The target was a PepSY domain-containing protein from Pseudomonadota.

Target sequence: MQQLYAEIKKSSKYAHQAVQAQRQGMPYPFQVHIEDDKDGYVVLGGYGGRYRLEDVDLFVIDEQGRKVRIN

Starting antibody Fv, numbered sequentially along each chain: VH: QVQLQQSGPGLVKPSQTLSLTCAISGDSITSSGIAWNWIRQSPSRGLEWLGRIYYKSRWYNDYALSVKSRITINPDTSKNQFSLQLNSVTPEDTAVYYCARANQYITLSADIWGQGTLVTVSS VL: DIQMTQSPSSLSASVGDRVTITCRASQTVLKLLAWYQQKPGKAPKLLIYAASILHSGVPSRFSGSGSGTDFTLTISSLQPEDFATYYCQQSFKGLTFGQGTKVEIK

Computed backbone of the complex, before any changes:
């Protein structure tokens, strides 16, 4: 299954979590998966555990670490 | 230069097992970030993904729900090949079957396809 | 399953025309959409992945756009070798293909 990665948008009210996660040594961009929700998708993973699509930039990452944005 | 060469019988009787093989050259079946797929095409249903396998420390598989109870895809690393077995076929399984390589790290888009094998399910 | 619906089912155009084909997903697939070209008797050929990224060796007259549920393949100046059927494919949840759009050259 293709692994997805997320960065929290700087415009999000959760942007501080990116800095805090990195200070704690968590990998960033962090690994996520997407689940269906009644009105759209929810992003699961990272420091906060749960994000809306609008709060994150989503990527796939190749073996060389190159990011391809998918949202 | 990666190439996929298909082989297998083109005629299968109803209730029997459809078996095809895809031989890989120019790449390894255990290559990181690569998935090996089977896809079929018929006039009535168009292109239909059947399933895939990939190696990530061990073998993983994903099968389409429509065929999950009947399908098996196996690697053969010593021959650098992978196979399709579809059990209990009916005439609705008549199609051109393709194997295809897809890059899991970029988009799972199938960039290399086999030549296709017409399989007819008929008495 | 995510359903992919292409429009139109077929079209006829002259060499040099701008051709636009659309693909709609039943639910968002983000940008995880590919376009393929298929000529009679041959396997599909990848044109575009990630909605808009041109695959290696594909002529620049092909372009893709869209995100979410609505996607477009454009051929800016149709050439005789572009006679083919075109398919979209999502890869966000499983893999599903559109039903195809046949492009005929007048």

All structures and binding effects described here were predicted, not measured.

The first mutant combined VL L30M with VL I53Y and was about level with the starting design by the score. VL Leu30 had rested against target Ile70, and the longer methionine also reached Ile34 and Leu58. VL Tyr53 packed against target Val68, which isoleucine had only grazed. However, the backbone hydrogen bond from VL Thr28 to target Tyr41 disappeared, possibly offsetting the added packing. The starting design remained the current lead.

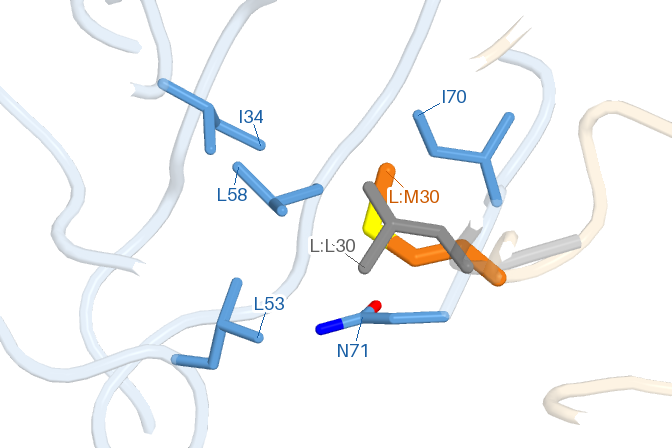
VL L30M is shown near target Ile34, Leu58 and Ile70, with the old side chain gray, the new one orange and target residues blue. Here and below, any dashes link polar atoms that lie close in one sampled model; the text follows the consensus of the predictions, so the two can differ.

The calculation strongly disfavored VH G33R together with VL L32K. VH Gly33 had made no consistent contact, whereas VL Leu32 had packed against target Ile70. The mutant could not be placed reliably on the target. A charge beside that hydrophobic residue may have been costly, but so may a bulky arginine in place of glycine.

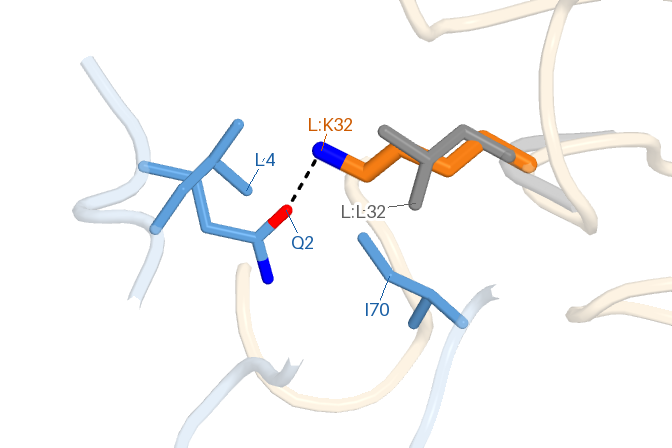
VL L32K is shown with target Gln2, Leu4 and Ile70.

Pairing VH R52F with VL L32A was also far inferior by the score. VH Arg52 had only brushed target Met1, while shortening VL Leu32 removed carbons that had met target Ile70. Lost hydrophobic packing was a plausible cause, although no dependable complex emerged and the two mutations could not be separated.

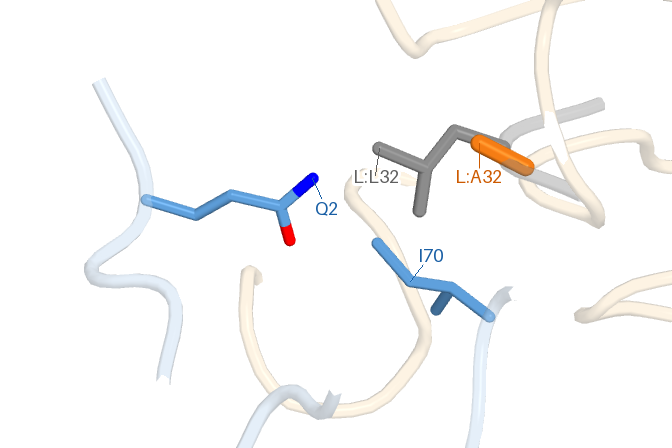
VL L32A appears beside target Gln2 and Ile70.

A mutant carrying VL Q27W and VL K31H was heavily disfavored by the calculation. In the current lead, VL Gln27 hydrogen-bonded to target Tyr41, and VL Lys31 held target Ile70 through packing and a hydrogen bond between backbones. Two new rings might have disturbed this fit of CDR-L1, but the mutant's binding geometry was too uncertain to tell.

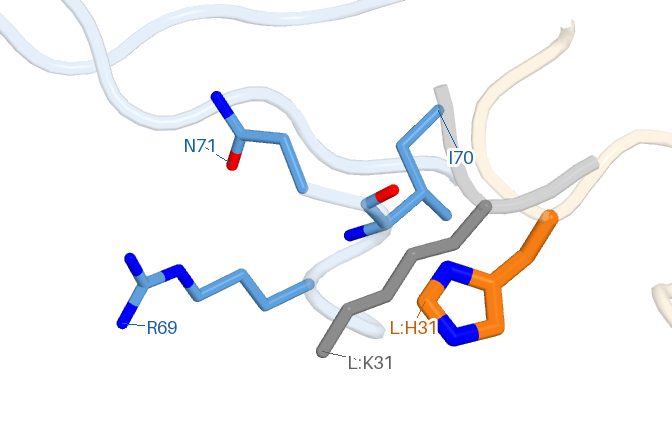
VL K31H is drawn with target Arg69, Ile70 and Asn71.

By the score, VH Y105L with VL F92Y was inferior to the current lead. VH Tyr105 had lain across target Ile61, Asp62 and Glu63, while leucine scarcely reached Asp62. VL Phe92 had contacted target Ile34 and Tyr41, and tyrosine kept only Ile34. Packing thinned at both sites, so either could have explained the decline.

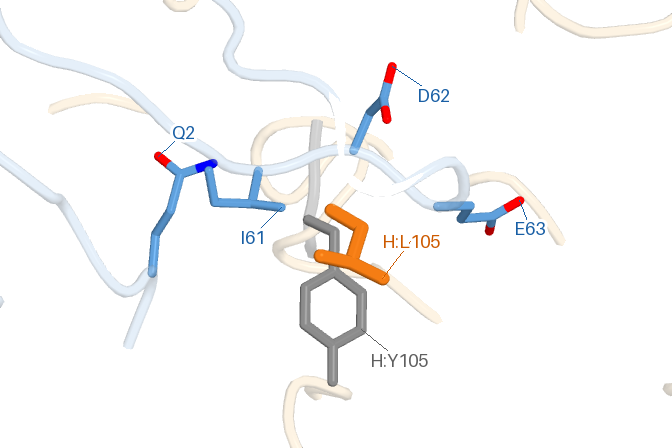
VH Y105L is shown against target Ile61, Asp62 and Glu63.

VL L32E plus VL F92M proved far inferior by the score. The original side chains had covered target Ile70 and the Ile34 and Tyr41 pair, respectively, and their replacements had no trustworthy placement. Burying glutamate against a nonpolar surface generally costs hydration without supplying a partner, which may have compounded the loss of the aromatic ring.

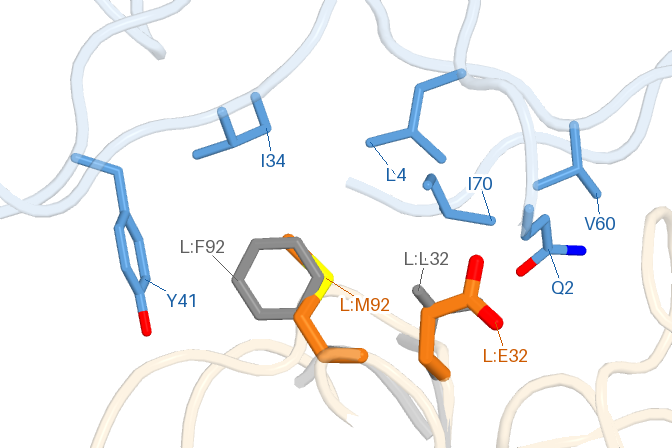
VL L32E and VL F92M are laid onto the earlier design's pose, near target Ile34, Tyr41 and Ile70.

Next, VH I106V was combined with VL F92Y, and the calculation disfavored the pair by a wide margin. VH Ile106 had lacked a stable target contact, and the mutant gave no convincing complex. Both mutants containing VL Tyr92 had now lost ground, suggesting that a hydroxyl fitted poorly near target Ile34 and Tyr41, though neither tested it alone.

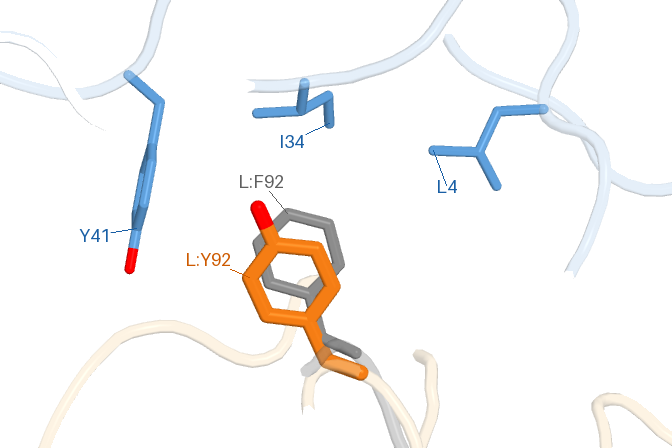
VL F92Y appears with target Leu4, Ile34 and Tyr41.

With VH R52K and VH L108K, the design was again far inferior by the score. VH Arg52 had lightly touched target Met1, and VH Leu108 had packed against target Gln2. The new lysines could not be located with confidence. Trading leucine's compact nonpolar surface for a charge may have spoiled the fit at the start of the target chain.

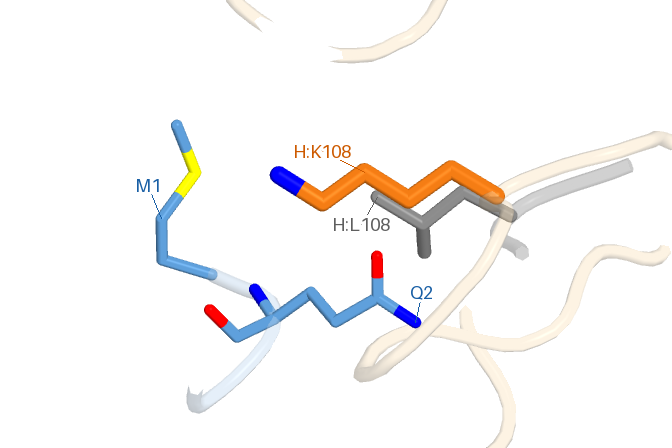
VH L108K is laid onto the earlier design's pose beside target Met1 and Gln2.

The calculation sharply disfavored VH Y105F paired with VL L30Y. The former removed a hydroxyl from the ring lying on target Ile61 through Glu63, and the latter enlarged a side chain touching target Ile70. Without a reliable model of the complex, crowding in VL could not be distinguished from a need for the hydroxyl in VH.

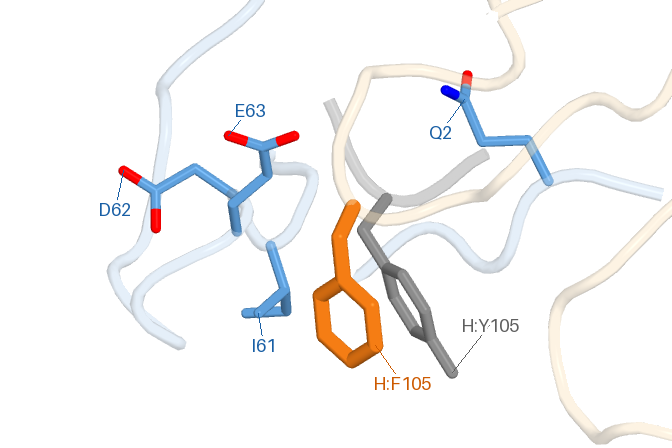
VH Y105F is drawn near target Ile61, Asp62 and Glu63.

The single mutation VH A110L was superior by the score, and this mutant became the current lead. Neither alanine nor leucine at this CDR-H3 position made a persistent target contact, and the hydrogen bond between VL Thr28 and target Tyr41 was lost. The contacts therefore did not explain the gain. The larger side chain may have supported the loop from within the antibody.

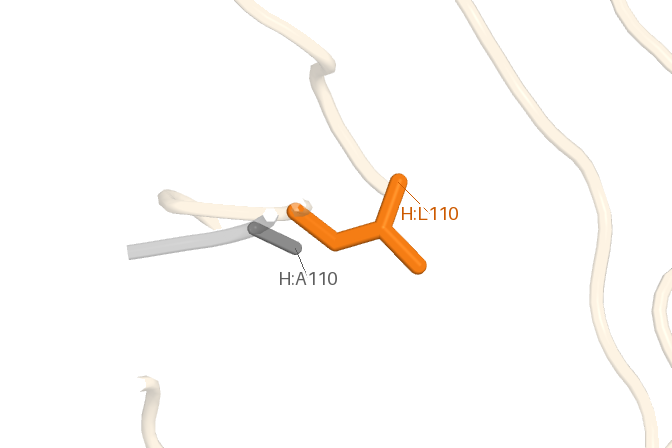
VH A110L is shown, with no target residue close enough to be drawn.

Added to that background, VH T107V was disfavored by the calculation. Threonine and valine are similar in shape, and both only skimmed target Gln2 and Val60. The bond from VL Thr28 to target Tyr41 even returned. The interface offered no clear explanation, although the threonine hydroxyl might have mattered to the loop itself.

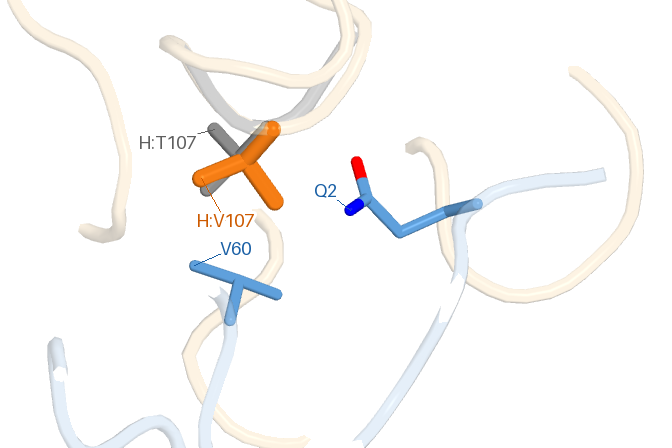
VH T107V appears with target Gln2 and Val60.

The double mutant VH Y105H and VH L108H came out inferior to the current lead by the score. VH His105 preserved packing against target Asp62 and Glu63 and added hydrogen bonds to the backbone of Ile61 and Asp62. VH His108 retained contact with target Met1 and Gln2 and gained a backbone hydrogen bond to Gln2, while VH Thr107 settled against target Val60. One possible reading was that the new bonds did not repay the cost of removing polar rings from water.

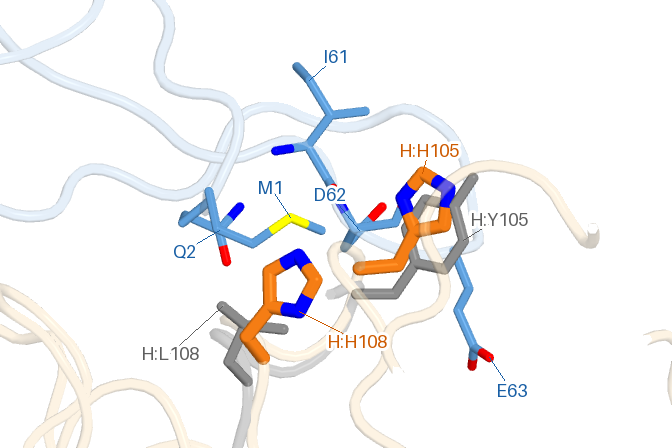
VH Y105H and VH L108H are shown with target Met1, Gln2, Ile61, Asp62 and Glu63.

The calculation favored VH Y54Q together with VL F92L, and both joined VH A110L in the current lead. VH Gln54 only grazed target Met1, where tyrosine had packed, and VL Leu92 kept target Tyr41 but gave up Ile34. Elsewhere, backbone hydrogen bonds formed from VH Leu108 to target Gln2 and from VL Thr28 to target Tyr41. Smaller side chains may have let neighboring loops sit more closely, but neither mutation could be credited alone.

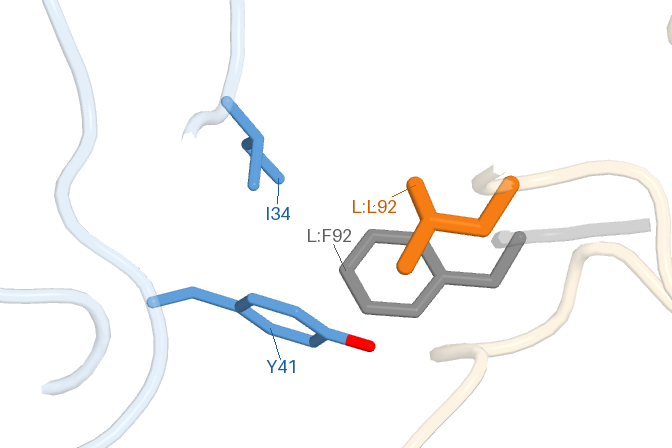
VL F92L is drawn beside target Ile34 and Tyr41.

Against this current lead, VH Y105D was far inferior by the score. Tyrosine's broad contact with target Ile61, Asp62 and Glu63 shrank to packing on Asp62, bringing two negative charges together. VH Gln104 and VH Leu108 lost their backbone hydrogen bonds to target Gln2, and Leu108 left target Met1. New bonds from VH Asp105 and VH Gln104 to the target backbone, plus VH Thr107 packing on target Val60, evidently did not compensate. Repulsion and loss of the ring probably both contributed.

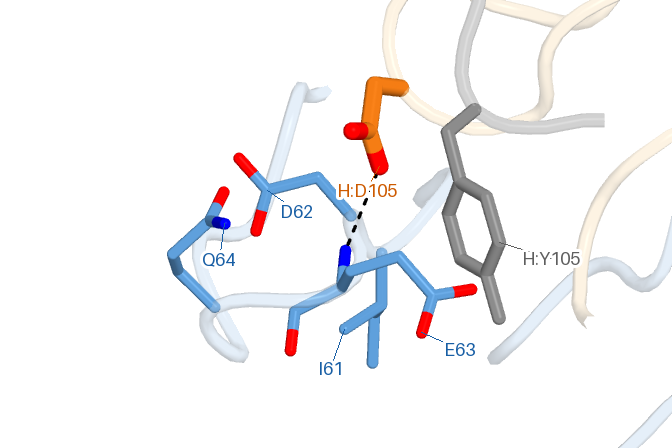
VH Y105D is shown with target Ile61, Asp62, Glu63 and Gln64.

VL Q27V was neither favored nor disfavored by the calculation and was not carried forward. VL Gln27 had packed against target Tyr41, which valine hardly reached, and VL Lys93 also lost its contact with that ring. These particular contacts thus seemed to contribute little.

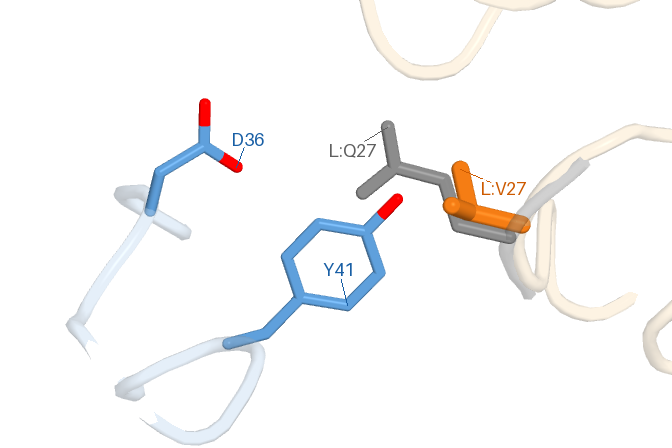
VL Q27V appears near target Asp36 and Tyr41.

The best design carried VH Y54Q, VH A110L and VL F92L. It was far superior to the starting design by the score, and its interface was predicted with confidence.

Final sequence: VH: QVQLQQSGPGLVKPSQTLSLTCAISGDSITSSGIAWNWIRQSPSRGLEWLGRIQYKSRWYNDYALSVKSRITINPDTSKNQFSLQLNSVTPEDTAVYYCARANQYITLSLDIWGQGTLVTVSS VL: DIQMTQSPSSLSASVGDRVTITCRASQTVLKLLAWYQQKPGKAPKLLIYAASILHSGVPSRFSGSGSGTDFTLTISSLQPEDFATYYCQQSLKGLTFGQGTKVEIK

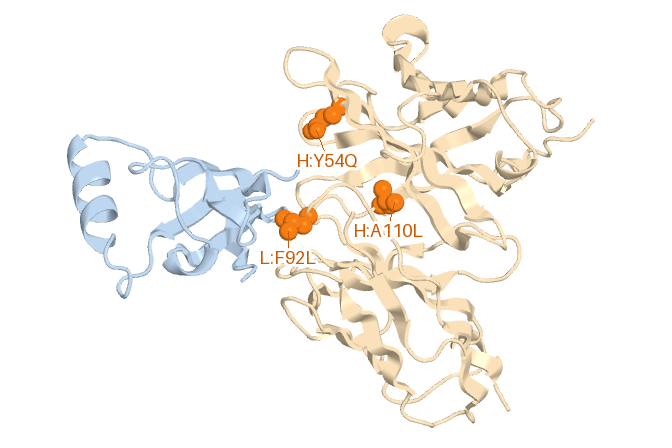
The whole final complex is shown with the target pale blue, the binder pale orange and side chains that differ from the start as orange spheres.

Overall, the predictions favored a binder whose CDR-H3 spanned two parts of the target. VH Gln104 and the nonpolar VH Leu108 engaged target Met1 through Gln3, largely through backbone hydrogen bonds, while VH Tyr105 laid a broad, uncharged ring across target Ile61 through Glu63. In VL, hydrophobic Leu30 and Leu32 flanked Lys31, whose backbone bonded to target Ile70. VL Thr28 and the aliphatic VL Leu92 met target Tyr41, and the positive VL Lys93 paired with target Asp36. Away from close contact, leucine was preferred to alanine at VH 110, and threonine to valine at VH 107.

The predictions argued most directly against an acidic residue at VH 105, beside target Asp62. Less certainly, because the mutations came in pairs, they disfavored charged or very small residues at VL 32, lysine or histidine at VH 108, tyrosine at VL 92 and new aromatic rings in CDR-L1.